Designing a minibinder against Cas2

The target is the bacterial CRISPR-associated endoribonuclease Cas2: MSRRFYIVSYDVTDDKRRTRVYKALLGYGDRVQYSVFCCQLNPRERVQMETRLRDEIHHDDDQVLVVDAGPVRGAQPEPEVAYVGKTWKPQPRSLVV

The starting binder is: EIIIIDDDDDDDDFALELFSGAPDNIKRQLKRLLRTLVELDPNEGNILYRRLRRVLKKFVKEYNGSLKEFDEYLKEAKKKAKKQ

Backbone model:
């Protein structure tokens, strides 16, 4: 399982939820700025992180930006962006079931 | 531990123009990423700097900003940091 570089930015207004998001992210990476983390994760850890963040945020009020900045080693593909919570990326999007 | 950053709005006007096509909540997060990039050592060995710069370039293009102005902004921010 190869590790990828992720940059995670969160916008959480409630103090208690924000603290829980911060503490959750400490298990996956390092804070590099206010509400910004750098994480080096394999695919399993990324899914675990996103699931944990989904459980901690308010889906209507909060937003987490997860940027896949490519493999830790090797080629540097174009970054990919994923959002947890409030969605704004263009179509097509994940369908609500 | 959570650190709250006091924003000085003098730089915010130019950064907000770089991403003028973005919704307000996205602009706030892009501003935080831009500040992070400005504070990072631009050493070639700094993977976070290189990767974050590429990400922000993508967002500048996406939201109708100028890559030339983005590059000039970073150049000026580095000069300011060194003069300190």
């Amino acid at each position: 399982m190869s590790r990828r570089f992720y940059i995670v930015s969160y916008d959480v207004t409630d103090d208690k939820r924000r603290t829980r998001v911060y503490k959750a992210l400490l298990g996956y990476g390092d804070r590099v700025q206010y509400s910004v983390f750098c994480c080096q994760l394999n695919p399993r850890e990324r899914v675990q992180m996103e699931t944990r963040l989904r459980d901690e945020i308010h889906h209507d009020d909060d937003q987490v930006l997860v940027v896949d900045a490519g493999p830790v080693r090797g080629a540097q593909p174009e970054p990919e962006v994923a959002y947890v919570g409030k969605t704004w990326k263009p179509q097509p999007r994940s369908l609500v079931v | 531990e959570i650190i709250i950053i006091d924003d000085d709005d003098d730089d915010d006007d130019f950064a907000l123009e770089l991403f003028s096509g973005a919704p307000d909540n996205i602009k706030r997060q892009l501003k935080r990423l831009l500040r992070t990039l400005v504070e990072l050592d631009p050493n070639e060995g700094n993977i976070l700097y290189r990767r974050l710069r590429r990400v922000l370039k993508k967002f500048v293009k996406e939201y109708n900003g100028s890559l030339k102005e983005f590059d000039e902004y970073l150049k000026e921010a580095k000069k300011k940091a060194k003069k300190q």

All structures and binding effects here are model predictions, so experiments might show something different.

For binding to the target, is Leu48→Phe in the binder's third helix a predicted upgrade or downgrade? Neither; it is a sideways move. Leucine rests against the target's Ile7 and Cys38, and phenylalanine adds its Val32. This greasy patch seems to accept a larger side chain without rewarding it, and the starting binder remains the working design.

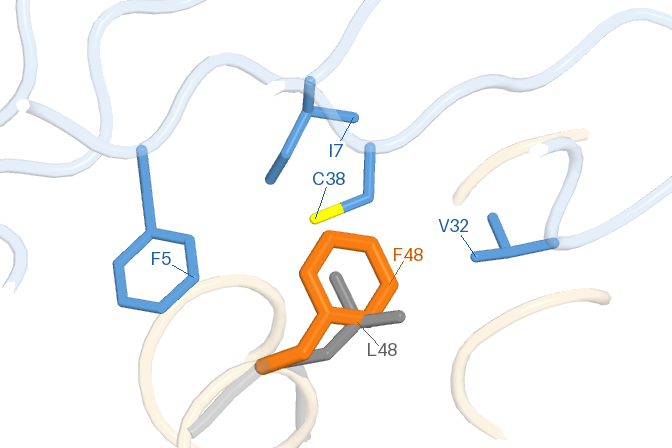
Leu48→Phe near the target's Ile7, Val32 and Cys38, with the old side chain gray, the new one orange and target residues blue. These views use one predicted model apiece and draw its polar contacts as dashes; some don't hold up in repeat predictions, and the text doesn't count them.

Would Leu33→Val in the second helix, together with Leu48→Lys, be a predicted gain or loss? A loss, so neither is kept. Leu33 only grazes the target, while Leu48 sits on its hydrophobic patch. Burying a charge there is plausibly costly, but the new complex is too uncertain to read contacts from, and either change could be responsible.

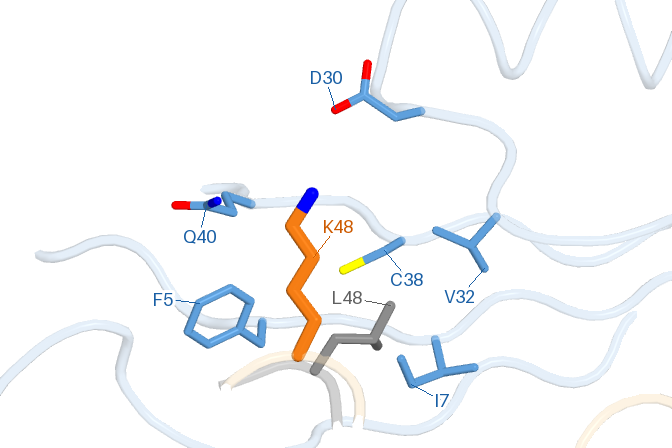
Leu48→Lys with the target's Phe5, Ile7, Val32 and Cys38.

Is a design with Gln29→His and Thr36→Ala, both in the second helix, expected to at least match the working design? Yes, it far surpasses it and takes its place. Gln29 hydrogen-bonds to the target's Ser9 and Gln63. Histidine bonds to both the side chain and backbone of Ser9, and fits against the target's Tyr10, Asp11, Gln63 and Leu65. Ala36 touches the target's Gln33 as threonine did. A ring that can both bond and fill space is the likelier explanation, though the changes are not tested separately.

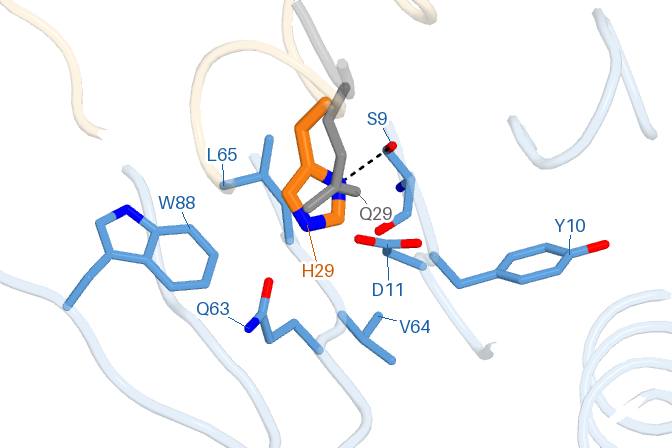
Gln29→His with the target's Ser9, Tyr10, Asp11, Gln63 and Leu65.

What does Arg51→His, in the third helix, do to the predicted strength of the complex? It weakens it greatly and is dropped. Arginine hydrogen-bonds to the target's backbone from Ala69 through Val72, and to its Gln76. Histidine stays in contact with the target's Phe5 and Gln76, but of those bonds keeps only the one to Ala69. It probably lacks the reach and the spread of donors that this loop calls for.

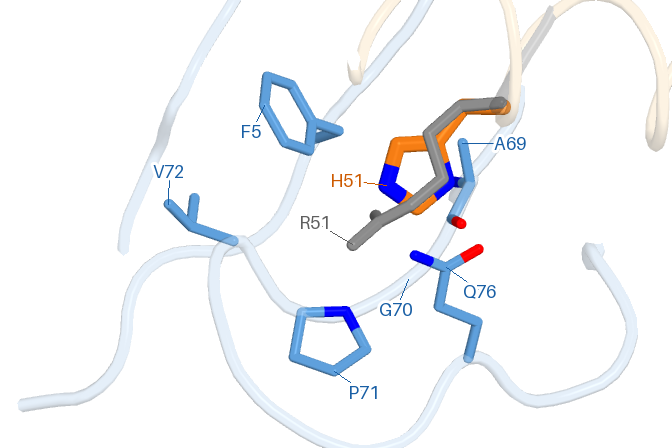
Arg51→His beside the target's Ala69 to Val72 and Gln76.

Is Pro23→Trp, in a binder loop, with Arg51→Leu a predicted upgrade or downgrade? A large downgrade, and it is set aside. Tryptophan leans on the target's Trp88, which proline only brushes. Leu51, however, retains just the target's Phe5, and the binder shifts position. Losing arginine's bonds is the probable cause, although the tryptophan may contribute.

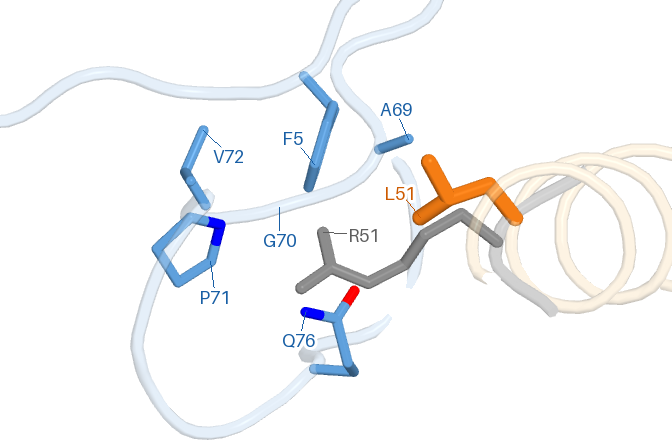
Arg51→Leu with the target's Phe5, Ala69 to Val72 and Gln76.

Would Lys58→Trp, farther along the third helix, be a gain or a loss for modelled binding? A gain, and it joins the working design. Lysine touches the target's Pro79, whereas tryptophan spreads across its Glu78, Pro79 and Val81. A broad ring seems well suited to covering proline and valine, and neighboring binder contacts rearrange as well.

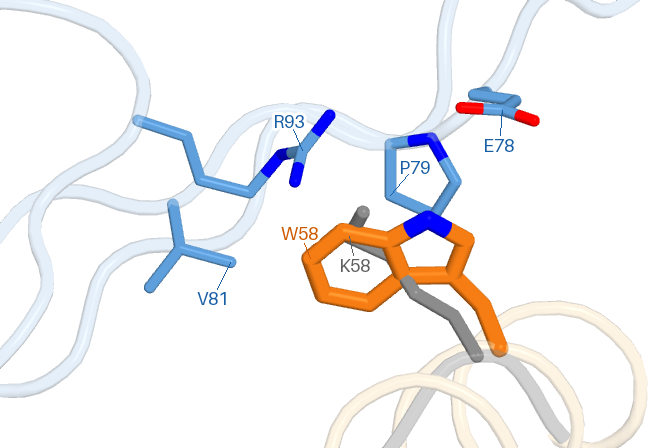
Lys58→Trp against the target's Glu78, Pro79 and Val81.

Does Phe59→Trp, next door, meet the bar of the working design in predicted binding? No, it falls short, so phenylalanine stays. Both rings contact the target's Val67 and Val81, and tryptophan adds its Leu65, while the binder's Val55 loses the target's Ile7. Crowding is possible, but the contacts do not clearly explain the decline.

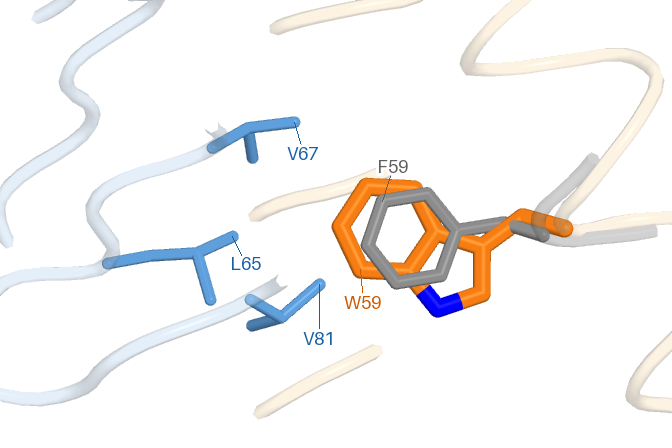
Phe59→Trp with the target's Leu65, Val67 and Val81.

What do Leu16→Asn, Glu17→Lys and Asn25→Pro do to the computed strength of the complex? They strengthen it, and all are carried forward. Binder positions 16 and 17, in the first helix, have no lasting target contact before or after. Position 25 trades a hydrogen bond to the target's Gln63 for contact with its Trp88. Proline suits aromatic faces and the beginnings of helices, which may help here, but the credit cannot be divided.

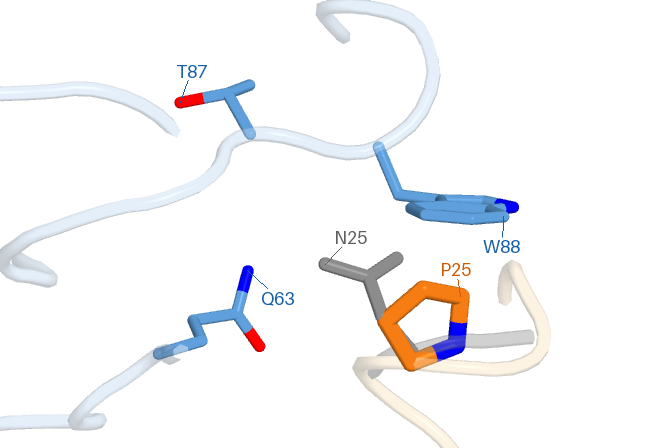
Asn25→Pro with the target's Gln63 and Trp88.

Is Ala36→Asn with Arg51→Met a predicted upgrade or downgrade? A large downgrade, leaving the working design unchanged. Asn36 keeps alanine's contact with the target's Gln33 and adds a bond to its backbone. Met51 lies against the target's Phe5, Ile7 and Ala69 but makes none of arginine's hydrogen bonds. Length alone appears insufficient at position 51, though asparagine's share is unknown.

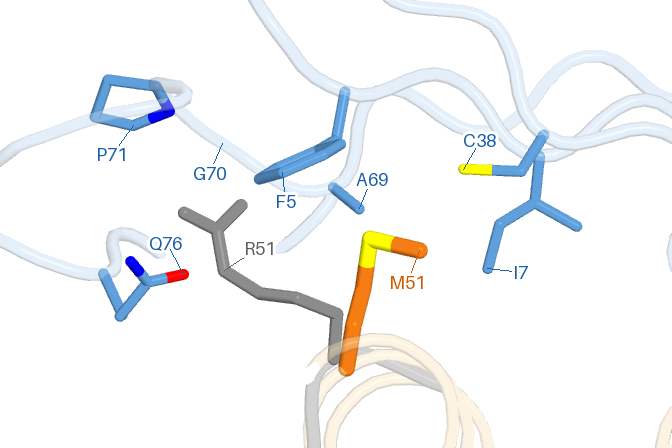
Arg51→Met with the target's Phe5, Ile7, Ala69, Pro71 and Gln76.

Would Arg32→Asn in the second helix, plus Val55→Met in the third, be a predicted gain or loss? A loss, and both are discarded. Arg32 forms a salt bridge with the target's Asp11 and bonds to its Tyr10 backbone, whereas asparagine hardly reaches the surface. Met55 keeps the target's Val67 but exchanges its Pro79 for Ile7. Either change could account for the drop.

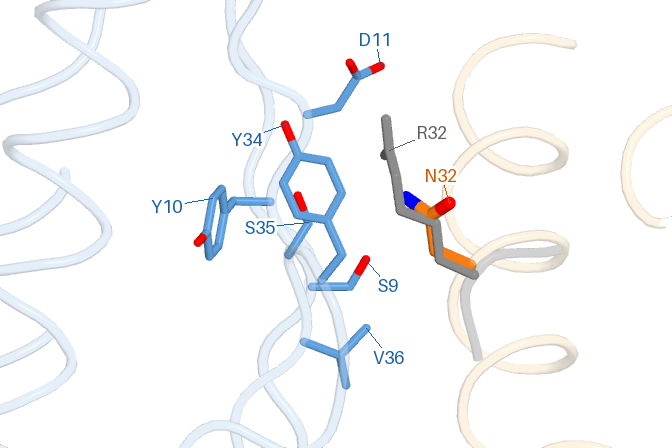
Arg32→Asn with the target's Tyr10, Asp11, Ser35 and Val36.

Is a design with Arg51→Phe and Arg54→Glu expected to be at least as good as the working design? No, it falls far short and is not kept. Phe51 contacts the target's Phe5, Ala69 and Pro71 without hydrogen bonding. Glu54, a helical turn away, still touches the target's Gln76 but loses arginine's bonds to the backbone of Gln76 and Pro77. Neither replacement can donate a bond to a backbone oxygen, which probably matters along this loop.

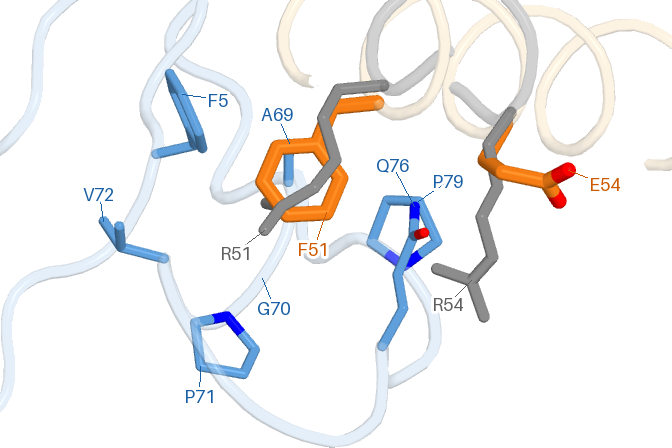
Arg51→Phe and Arg54→Glu with the target's Phe5, Ala69, Pro71 and Gln76.

What do Arg32→Leu, Leu52→Ile and Arg54→Ser do to predicted binding strength? Nothing notable, so the working design stands. Leu32 gives up the target's Tyr10 and Asp11 for its Tyr34 and Ser35. Ile52 meets the target's Ile7 as leucine did, and Ser54 loses the backbone bonds and merely skims its Gln76. These arginines therefore look more dispensable than Arg51, despite their polar contacts.

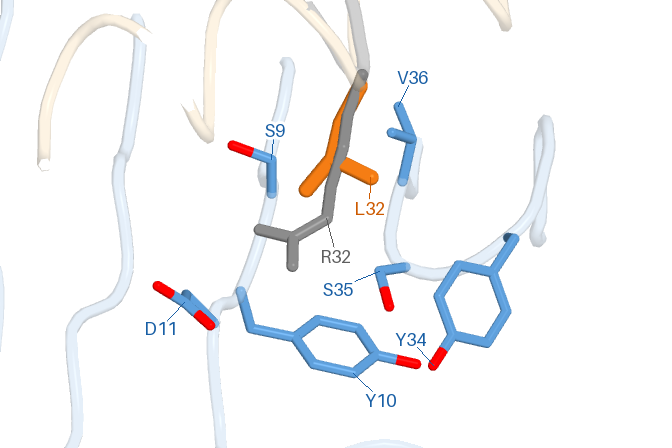
Arg32→Leu with the target's Tyr10, Asp11, Tyr34 and Ser35.

Is Ile3→Ala with Leu48→Met a predicted upgrade or downgrade? Neither, and they are not adopted. Binder position 3, in a loop, makes no steady contact either way. Met48 keeps the target's Cys38 and swaps its Phe5 and Val32 for Asp30, while the binder's Ile47 picks up Phe5. Again the patch seems tolerant of different hydrophobic shapes.

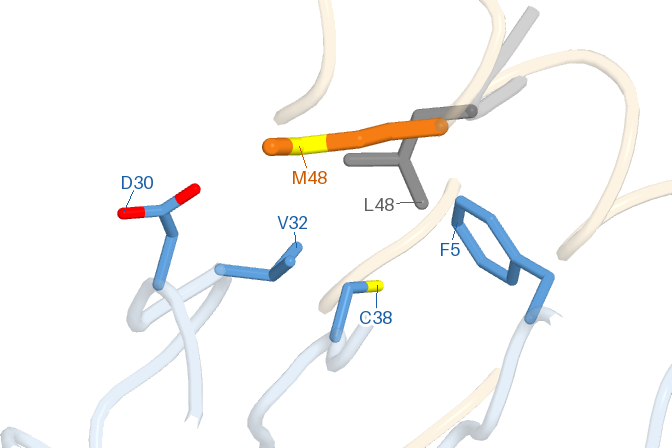
Leu48→Met with the target's Phe5, Asp30, Val32 and Cys38.

Would Glu39→Ser, in the second helix, and Arg54→Gln be a gain or a loss for modelled binding? Neither one, so the working design stays. Serine preserves glutamate's hydrogen bond to the target's Gln33, suggesting that no charge is needed there. Gln54 touches the target's Gln76 without arginine's backbone bonds, a further sign that those are optional.

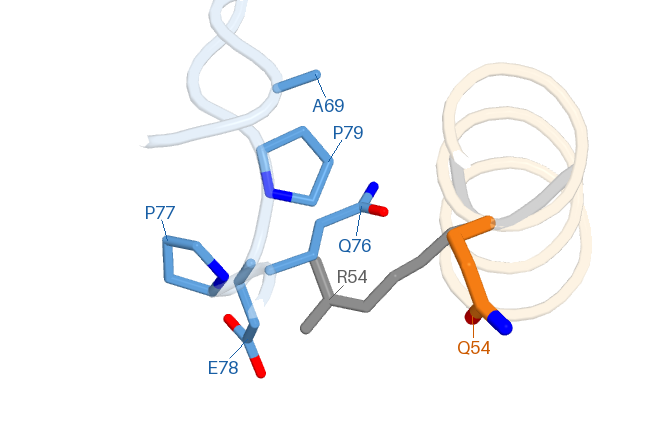
Arg54→Gln with the target's Gln76, Pro77 and Pro79.

Does Arg28→Lys with Trp58→Tyr meet the working design's standard in predicted binding? Yes, it roughly matches it, without replacing it. Lys28, in the second helix, maintains the salt bridge to the target's Asp11. Tyr58 covers the target's Glu78 and Pro79, though no longer its Val81. Keeping a positive charge at one site and an aromatic ring at the other appears to be enough.

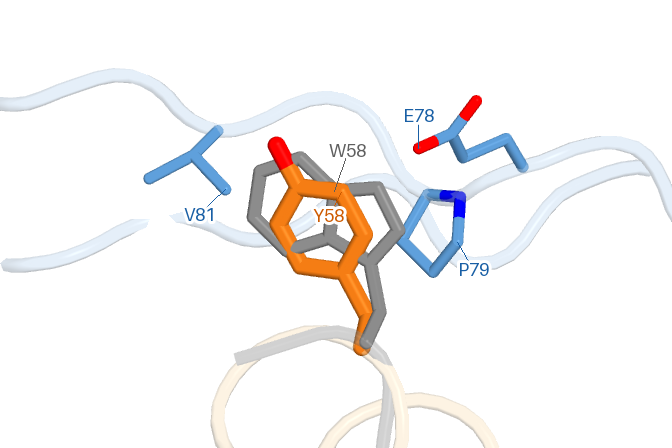
Trp58→Tyr with the target's Glu78, Pro79 and Val81.

What do Glu1→Ser and Arg32→Ala do to the predicted strength of the complex? They strengthen it and are kept. The binder's first residue has no stable target contact in either form. Ala32 surrenders the bonds to the target's Tyr10 and Asp11 and only lightly touches its Ser9, Gln33, Ser35 and Val36. The contacts do not explain the gain, nor show which change produces it. They do suggest that losing Arg32's bonds was not the whole problem in the design with Asn32 and Met55.

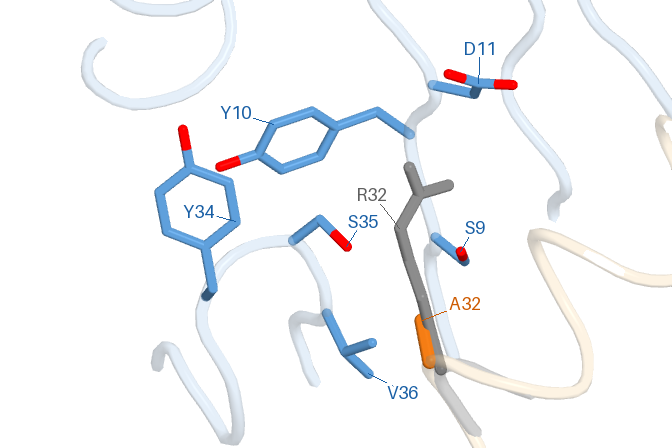
Arg32→Ala with the target's Ser9, Asp11, Ser35 and Val36.

This design is the best overall, with a confidently modelled interface and predicted binding far better than at the start. It carries Glu1→Ser, Leu16→Asn, Glu17→Lys, Asn25→Pro, Gln29→His, Arg32→Ala, Thr36→Ala and Lys58→Trp.

Its sequence is: SIIIIDDDDDDDDFANKLFSGAPDPIKRHLKALLRALVELDPNEGNILYRRLRRVLKWFVKEYNGSLKEFDEYLKEAKKKAKKQ

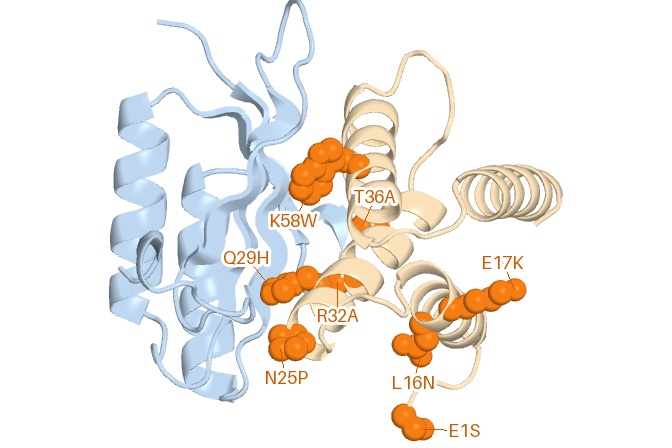
The final complex, with the target pale blue, the binder pale orange and side chains that differ from the start as orange spheres.

The predictions favor a binder that meets Cas2 with its second and third helices. The clearest preference is for arginine at binder position 51, donating hydrogen bonds to the target's loop around Pro71, Val72 and Gln76. Every design that replaces it fares far worse. Along the same helix, they favor hydrophobic residues at 48, 52 and 55 over the target's Phe5, Ile7, Cys38 and Val67, tryptophan or tyrosine at 58 over its Pro79, and phenylalanine at 59 beside its Val81.

In the second helix, the favored combination has proline at 25 against the target's Trp88, a positive charge at 28 for its Asp11, histidine at 29 bonded to its Ser9, and alanine at 32 and 36, although these choices are tested only alongside other changes. Binder positions 39 and 54 tolerate smaller, neutral polar residues. The predictions argue against replacing Arg51, enlarging Phe59 to tryptophan and, less certainly, putting a charge at 48 or methionine at 55.